Target, an Hfq-related domain-containing protein from Synechococcales: MGSSPDRRSADLDTSQPGVRQIQAWIRAELPLSLQLSNGSNLSGRPLWIDPCFLAVEPEPGASPVLINRDAIVLLRSLA

Starting antibody Fv: VH: EVQLVESGGGLVKPGGSLKLSCTASGFPFSKSDMSWVRQTPEKRLEWVAFINNNGDKTYYPDTVKGRFTISRDNAENTLYLQMSSLKSEDTAIYYCARAINDDKDYWGLGTTLTVSS VL: DIQMTQSPSSLSASLGGRVTITCKASQDIKFYLAWYQHKPGKGPRLLIHYAKNLQPGIPSRFSGSGSGRDYSFSISNLEPEDVATYYCLQFRSLLSFGAGTKLELK

The predicted pose of the binder on its target:
């Protein structure tokens, strides 16, 4: 029985080297610096990543900031 | 121009209470996490309280936990520190500061608390 | 609580010279470390964030380095305005300052 391709919900694509690098930084709890498309900058501890967002904690106990991944121009470890 | 202006310091006897205020201007106060930091007579800096931007998370070191309460009024751009059960080791200059890990660091000039019999 | 051991407690150095201040944390703080300058009558001033990142407007003669538990702060080409007390701050877990280093010129 033939089947048409299923249209799955968007999942995080861990085959991408950039995604794996960010996941490694999350596991290591290393601080990141982000340059955003609106010209602003943000730094902090990466918490998690999903298909749409990267979550960053700018200070221990501070409210997390969810960054639209499409808005990231430059991302680097501050380590 | 960013300004953080602390007030409410003074001389208090041990066991007494005092409330400090800090009025903020020149930056989006309601979007900023805030801290109180004190400088002791021995010139040590000590963090004493943290509050997040909307006020629903607060943190304290063990040395002041249960005696100090940080609060904020975002409509009045004002940060508070309610202090009770004051001890001589609470004698210090108290600074209002925007959260330390922001890209732009803002501190007030401080207000002095002296706890003495 | 993370304890910060800052050394030395005081320094005396010549104009144009170089000084180095160290901070050791009681546990790995993963670059979550800042360096502050404090002068009497003023609020503290952030110089270096995340161990090595110079704040805007801070001269490049200030620098920071280190990793894990061990961090260093250096001033080269010392100038008269560098007379101050310097503090490290860990912000990995809550907040803890080092005891400070008073810098004087000879």
């Amino acid at each position: 029985m033939g089947s048409s391709p299923d249209r799955r919900s968007a999942d995080l694509d861990t085959s991408q080297p950039g995604v794996r690098q960010i996941q490694a930084w999350i596991r290591a709890e290393l601080p990141l610096s982000l340059q955003l498309s609106n010209g602003s900058n943000l730094s902090g501890r990466p918490l998690w990543i999903d298909p749409c967002f990267l979550a960053v904690e700018p200070e221990p106990g501070a409210s997390p900031v969810l960054i639209n991944r499409d808005a990231i121009v430059l991302l680097r470890s501050l380590a | 121009e960013v300004q953080l202006v602390e007030s409410g310091g003074g001389l208090v006897k041990p066991g007494g209470s005092l409330k400090l205020s800090c009025t903020a201007s020149g930056f989006p106060f309601s979007k900023s996490d805030m801290s109180w930091v004190r400088q002791t007579p021995e010139k040590r800096l000590e963090w004493v309280a943290f509050i997040n931007n909307n006020g629903d998370k607060t943190y304290y070191p063990d040395t002041v936990k249960g005696r100090f309460t940080i609060s904020r009024d975002n409509a009045e751009n004002t940060l508070y520190l309610q202090m009770s059960s004051l001890k001589s080791e609470d004698t210090a200059i108290y600074y209002c500061a925007r959260a330390i890990n922001d890209d732009k660091d803002y501190w007030g000039l401080g207000t002095t608390l002296t706890v003495s019999s | 609580d993370i304890q910060m051991t800052q050394s030395p407690s005081s320094l005396s150095a010549s104009l144009g010279g170089r000084v180095t201040i160290t901070c050791k944390a009681s546990q790995d703080i993963k670059f979550y470390l800042a360096w502050y300058q404090h002068k009497p009558g003023k609020g503290p001033r952030l110089l270096i964030h995340y161990a090595k990142n110079l704040q805007p407007g801070i001269p490049s003669r200030f620098s920071g380095s280190g990793s894990g538990r061990d961090y260093s702060f250096s001033i080269s080409n010392l100038e008269p305005e560098d007379v101050a007390t310097y503090y490290c701050l860990q912000f990995r877990s809550l907040l803890s300052f080092g005891a400070g280093t008073k810098l004087e010129l000879k």

The site comprised Ala28 to Pro31, the strand from Ser43 to Pro46, the loop from Glu59 to Ser63, and the terminal Leu78 and Ala79. Antibody residues carry H: or L: and are numbered sequentially along each chain, while target residues have no prefix. Every structure and binding outcome here was computed, and none was measured.

## Round 1

Against the starting design, H:N101Q + L:Y50W likely lost on binding. H:Asn101 in CDR-H3 had touched Pro58 and made a backbone hydrogen bond to Glu59, while L:Tyr50 in CDR-L2 lay against Pro31, Ser43 and Leu78. Both replacements were larger and may have fitted poorly, but no reliable pose emerged.

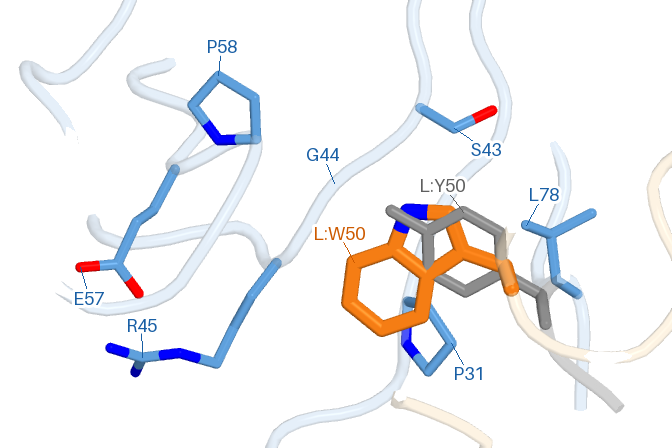
L:Y50W near Pro31, Ser43 and Leu78, with the old side chain gray, the new one orange and target residues blue. Only one of the repeated predictions is pictured each time, with dashes for its possible hydrogen bonds; the description keeps to bonds found in a majority of the models.

## Round 2

With H:N53D + H:Y59H in place, the binder was predicted to outbind the starting design. In CDR-H2, H:Asp53 gave up a faint contact with Ser63, and H:His59 rested on Gly61 as the tyrosine had. H:Asn101 also stopped packing against Glu59, so the contacts did not explain the gain. This became the working design.

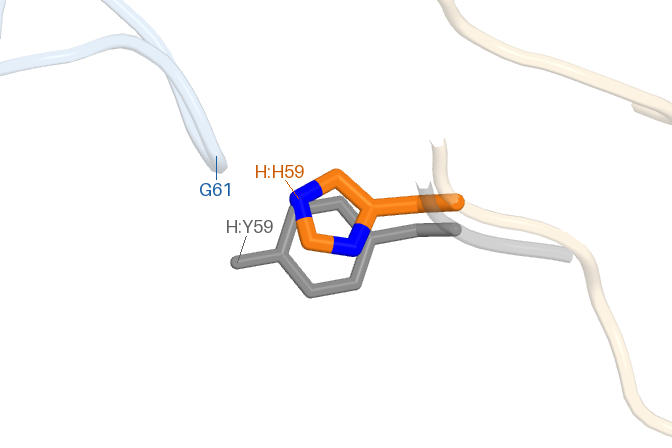
H:Y59H beside Gly61.

## Round 3

Basically, L:K30H + L:F91L pushed predicted binding downward. L:Lys30 in CDR-L1 had hydrogen-bonded to the Ala28 backbone, and L:Phe91 in CDR-L3 had covered Pro60. Histidine has less reach than lysine and leucine lacks a flat ring, but the uncertain model could not separate the two effects.

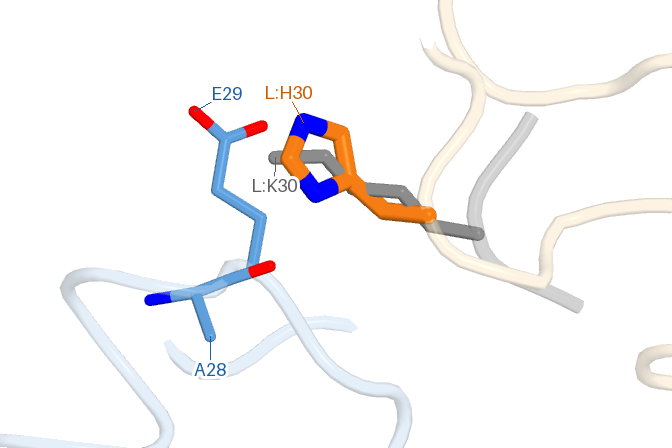
L:K30H near Ala28 and Glu29.

## Round 4

Next came H:K57Y + H:D102Y, which was expected to bind more weakly than the working design. H:Lys57 in CDR-H2 had only grazed Gly61 and Ser63, whereas H:Asp102 in CDR-H3 hydrogen-bonded to Ser43. The new rings may have been hard to accommodate, though the complex could not be modelled with confidence.

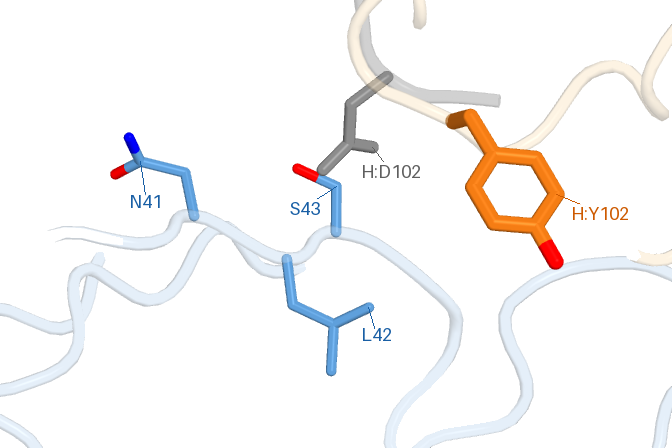
H:D102Y near Asn41, Leu42 and Ser43.

## Round 5

With H:F50Q + L:Y32A introduced, predicted affinity fell sharply. H:Phe50 in CDR-H2 had lain on Gly61. L:Tyr32 in CDR-L1 had packed against Pro31 and Arg45 while hydrogen-bonding to the Glu29 backbone. Removing both rings presumably cost much packing surface, and no dependable pose remained.

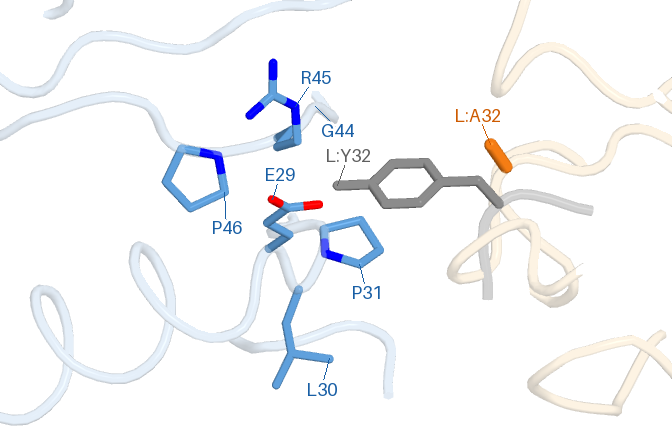
L:Y32A near Glu29, Pro31 and Arg45.

## Round 6

As a result of L:Y32I + L:F91L, computed affinity decreased greatly. The rings on Pro31 and Pro60 both became branched aliphatic side chains, and isoleucine had no hydroxyl to offer Glu29. The pose was unresolved, but hydrophobicity alone seemed insufficient across this pair.

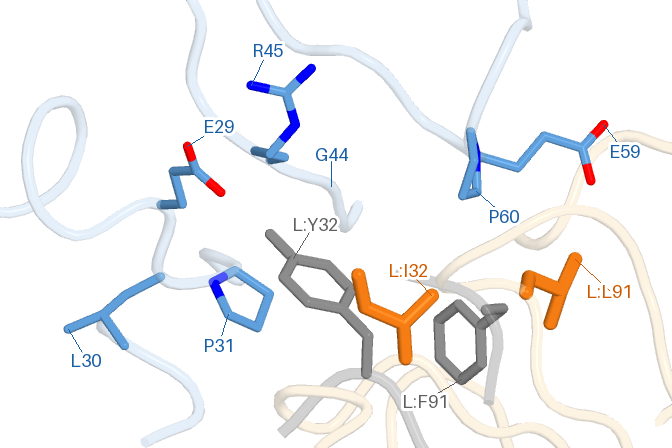
L:Y32I + L:F91L near Glu29, Pro31, Arg45 and Pro60.

## Round 7

Against the working design, H:D102G + L:Y32W likely lost heavily on binding. Glycine removed the side chain that bonded to Ser43. Tryptophan kept an aromatic face for Pro31, but with more bulk and a differently placed hydrogen-bond donor. No trustworthy pose showed which mattered.

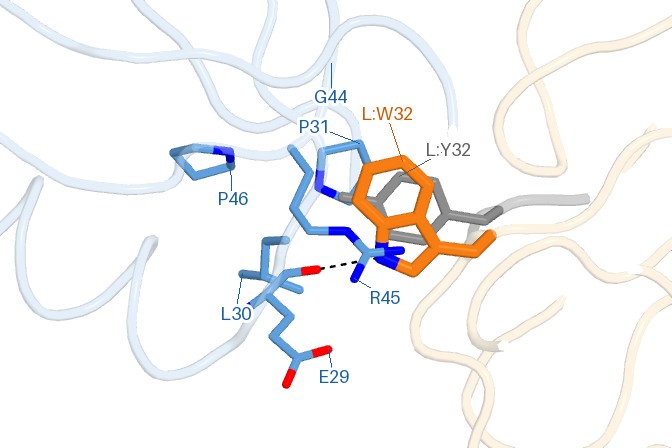
L:Y32W near Glu29, Pro31 and Arg45.

## Round 8

With H:I100V + L:Y32W in place, the binder was predicted to fall far short of the working design, again without a clear pose. H:Ile100 in CDR-H3 had merely brushed Glu59, and valine trimmed just one carbon. Suspicion therefore fell on the tryptophan shared with round 7.

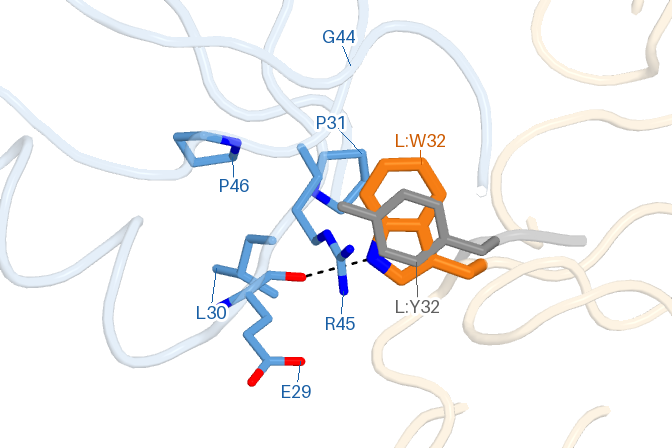
L:Y32W beside target residues Glu29 to Pro31 and Gly44 to Pro46.

## Round 9

L:K30H + L:L94M pushed modelled binding steeply downward and left the pose uncertain. L:Leu94 in CDR-L3 had hardly reached Pro60. Histidine had now twice replaced the lysine bonded to Ala28 in a losing pair, suggesting that length or charge mattered, though that swap was never tested alone.

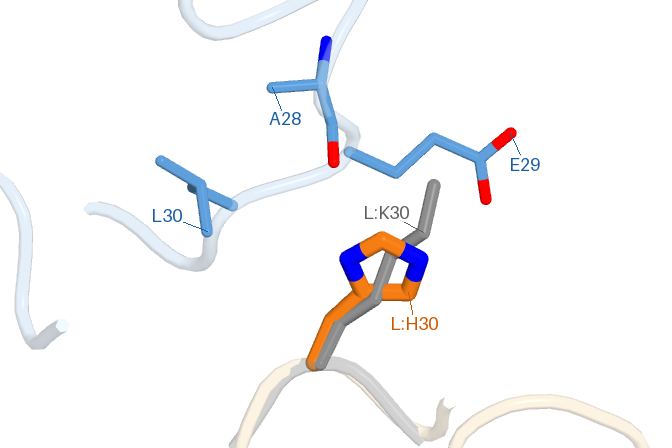
L:K30H near Ala28, Glu29 and Leu30.

## Round 10

The next variant, H:I100V + L:F91M, was predicted to bind about as strongly as the working design. H:Val100 still skimmed Glu59, and L:Met91 took over the packing on Pro60, perhaps because flexible methionine can follow a proline's surface. The tie further implicated tryptophan in round 8. Neither swap was kept.

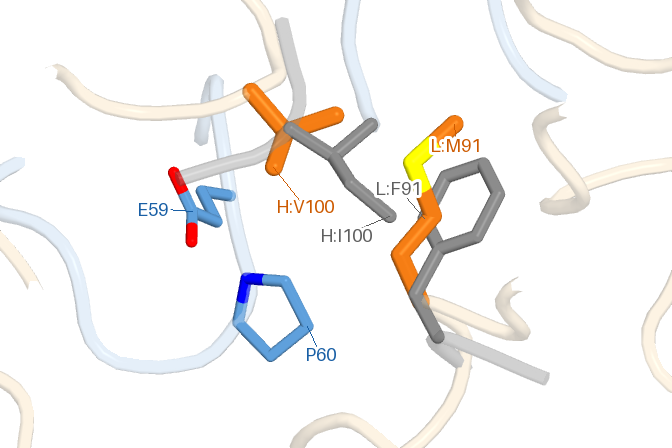
H:I100V + L:F91M beside Glu59 and Pro60.

## Round 11

With L:F31L + L:Y32W introduced, expected affinity plunged. L:Phe31 had packed against Leu30 and Ala79, so the pair disturbed neighbouring CDR-L1 anchors, and no convincing pose emerged. Since the tryptophan had accompanied large losses before, leucine's share was unclear.

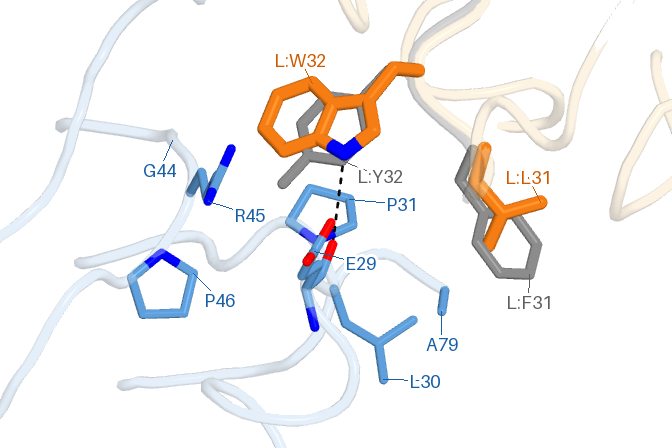
L:F31L + L:Y32W near Leu30, Pro31, Arg45 and Ala79.

## Round 12

As a result of H:D102G + L:L95Y, predicted affinity increased greatly. In CDR-L3, L:Leu95 had made no lasting contact, whereas L:Tyr95 packed against Pro60 and hydrogen-bonded to Glu59. H:Gly102 gave up the Ser43 bond, and H:Ala99 gained contact with Glu59. The tyrosine plausibly helped by pairing a ring with proline and a hydroxyl with glutamate, though glycine may have contributed. Both swaps entered the working design.

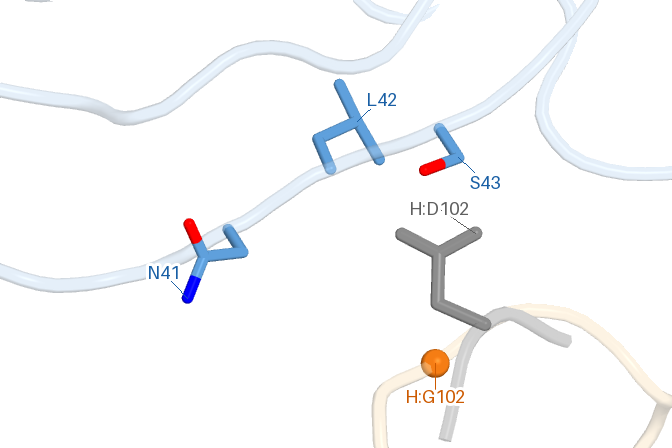
H:D102G near Asn41, Leu42 and Ser43.

## Round 13

Against the new working design, L:F31L + L:Y50R likely lost badly on binding. L:Phe31 had contacted Leu30, Pro31 and Ala79, and L:Tyr50 had contacted Pro31, Ser43 and Leu78. A smaller side chain and a charged one probably suited this largely nonpolar patch poorly, but the pose was too uncertain to tell.

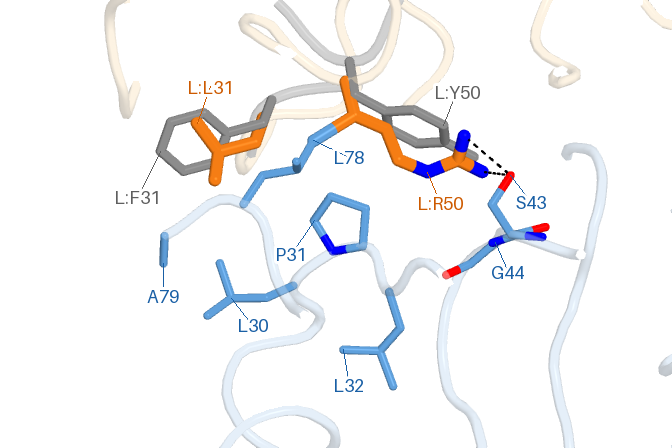
L:F31L + L:Y50R near Leu30, Pro31, Ser43, Leu78 and Ala79.

## Round 14

With H:D33G + L:F31N in place, the binder was predicted to underperform the working design. In CDR-H1, H:Gly33 gained a backbone hydrogen bond to Glu59, which the aspartate had scarcely touched. Polar L:Asn31 kept Ala79 but lost Leu30 and Pro31, a plausible cost. L:Lys52 and L:Asn53 gained contacts at the target's terminus, while H:Ala99 and H:Asn101 lost interactions with Glu59, and L:Lys30 lost its Ala28 bond.

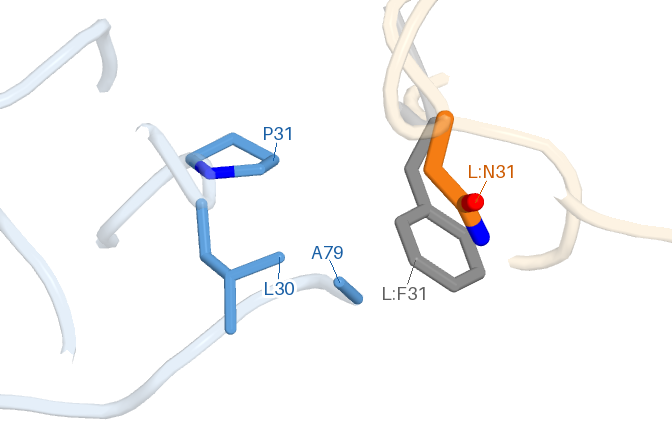
L:F31N near Leu30, Pro31 and Ala79.

## Round 15

H:D33G + L:R92Y pushed predicted binding upward. L:Arg92 in CDR-L3 had formed a salt bridge with Glu29 but sat close to the like-charged Arg45. L:Tyr92 packed against both, with a hydrogen bond to Glu29 and a backbone one to Arg45. L:Lys30 traded its Ala28 bond for a salt bridge with Glu29. H:Gly33 only grazed Glu59, and H:Asn101 lost its bond there. Relief of charge repulsion may have helped, possibly also through removing the aspartate near Glu59. Both swaps were carried forward.

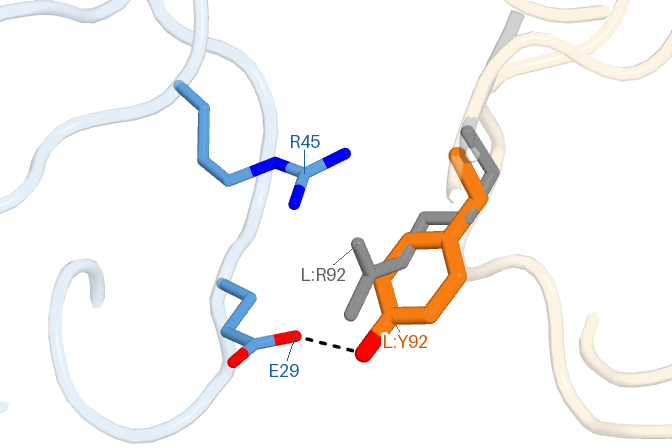
L:R92Y beside Glu29 and Arg45.

## Round 16

The variant with L:Y32N + L:N53S was expected to bind far more weakly than the working design. L:Asn32 barely reached Pro31, losing the tyrosine's hydrogen bond and its packing on Glu29 and Arg45. L:Lys30 returned from Glu29 to Ala28. In CDR-L2, L:Ser53 brushed Leu78 just as asparagine had, so the missing tyrosine was the likelier cause.

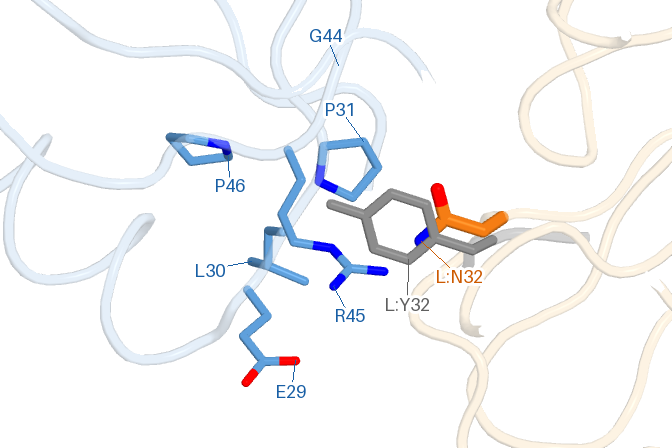
L:Y32N near Glu29, Pro31 and Arg45.

## What the target wanted

The best design came from round 15 and carried H:D33G + H:N53D + H:Y59H + H:D102G + L:R92Y + L:L95Y. It had a confidently modelled interface and was predicted to bind far better than the start.

Final design: VH: EVQLVESGGGLVKPGGSLKLSCTASGFPFSKSGMSWVRQTPEKRLEWVAFINDNGDKTHYPDTVKGRFTISRDNAENTLYLQMSSLKSEDTAIYYCARAINGDKDYWGLGTTLTVSS VL: DIQMTQSPSSLSASLGGRVTITCKASQDIKFYLAWYQHKPGKGPRLLIHYAKNLQPGIPSRFSGSGSGRDYSFSISNLEPEDVATYYCLQFYSLYSFGAGTKLELK

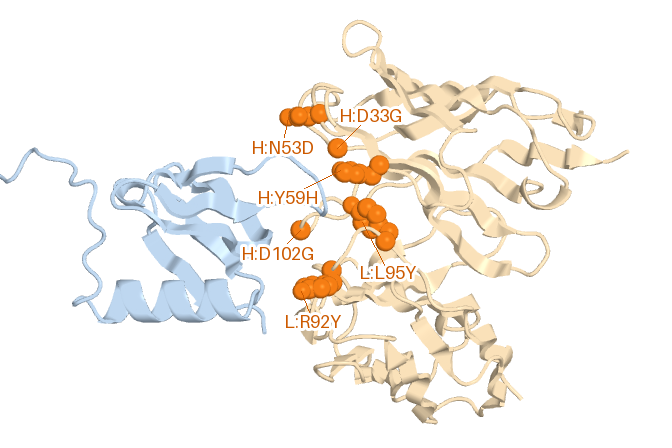
The final complex, with the target pale blue, the binder pale orange and the side chains changed from the start as orange spheres.

The predictions favored light-chain aromatics around Pro31: L:Phe31 toward Leu30 and Ala79, L:Tyr50 toward Leu78, and above all L:Tyr32, with both a ring and a hydrogen bond to the Glu29 backbone. Every pair replacing that tyrosine, whether with alanine, isoleucine, tryptophan or asparagine, fared far worse.

At Glu29 and Arg45, the favored arrangement was a neutral tyrosine at L:92, with L:Lys30 supplying the positive charge. Pro60 took packing from L:Tyr95 and L:Phe91, where methionine also seemed tolerable. H:Phe50 against Glu59, H:His59 bonded to the Gly61 backbone and L:Lys52 bonded to the Ala79 backbone completed the interface, while the Ser43 bond from H:102 appeared dispensable.

With the caveat that all swaps came in pairs, the predictions favored keeping the rings around Pro31 at their original size and avoiding histidine at L:30, leucine at L:91 and a positive charge beside Arg45.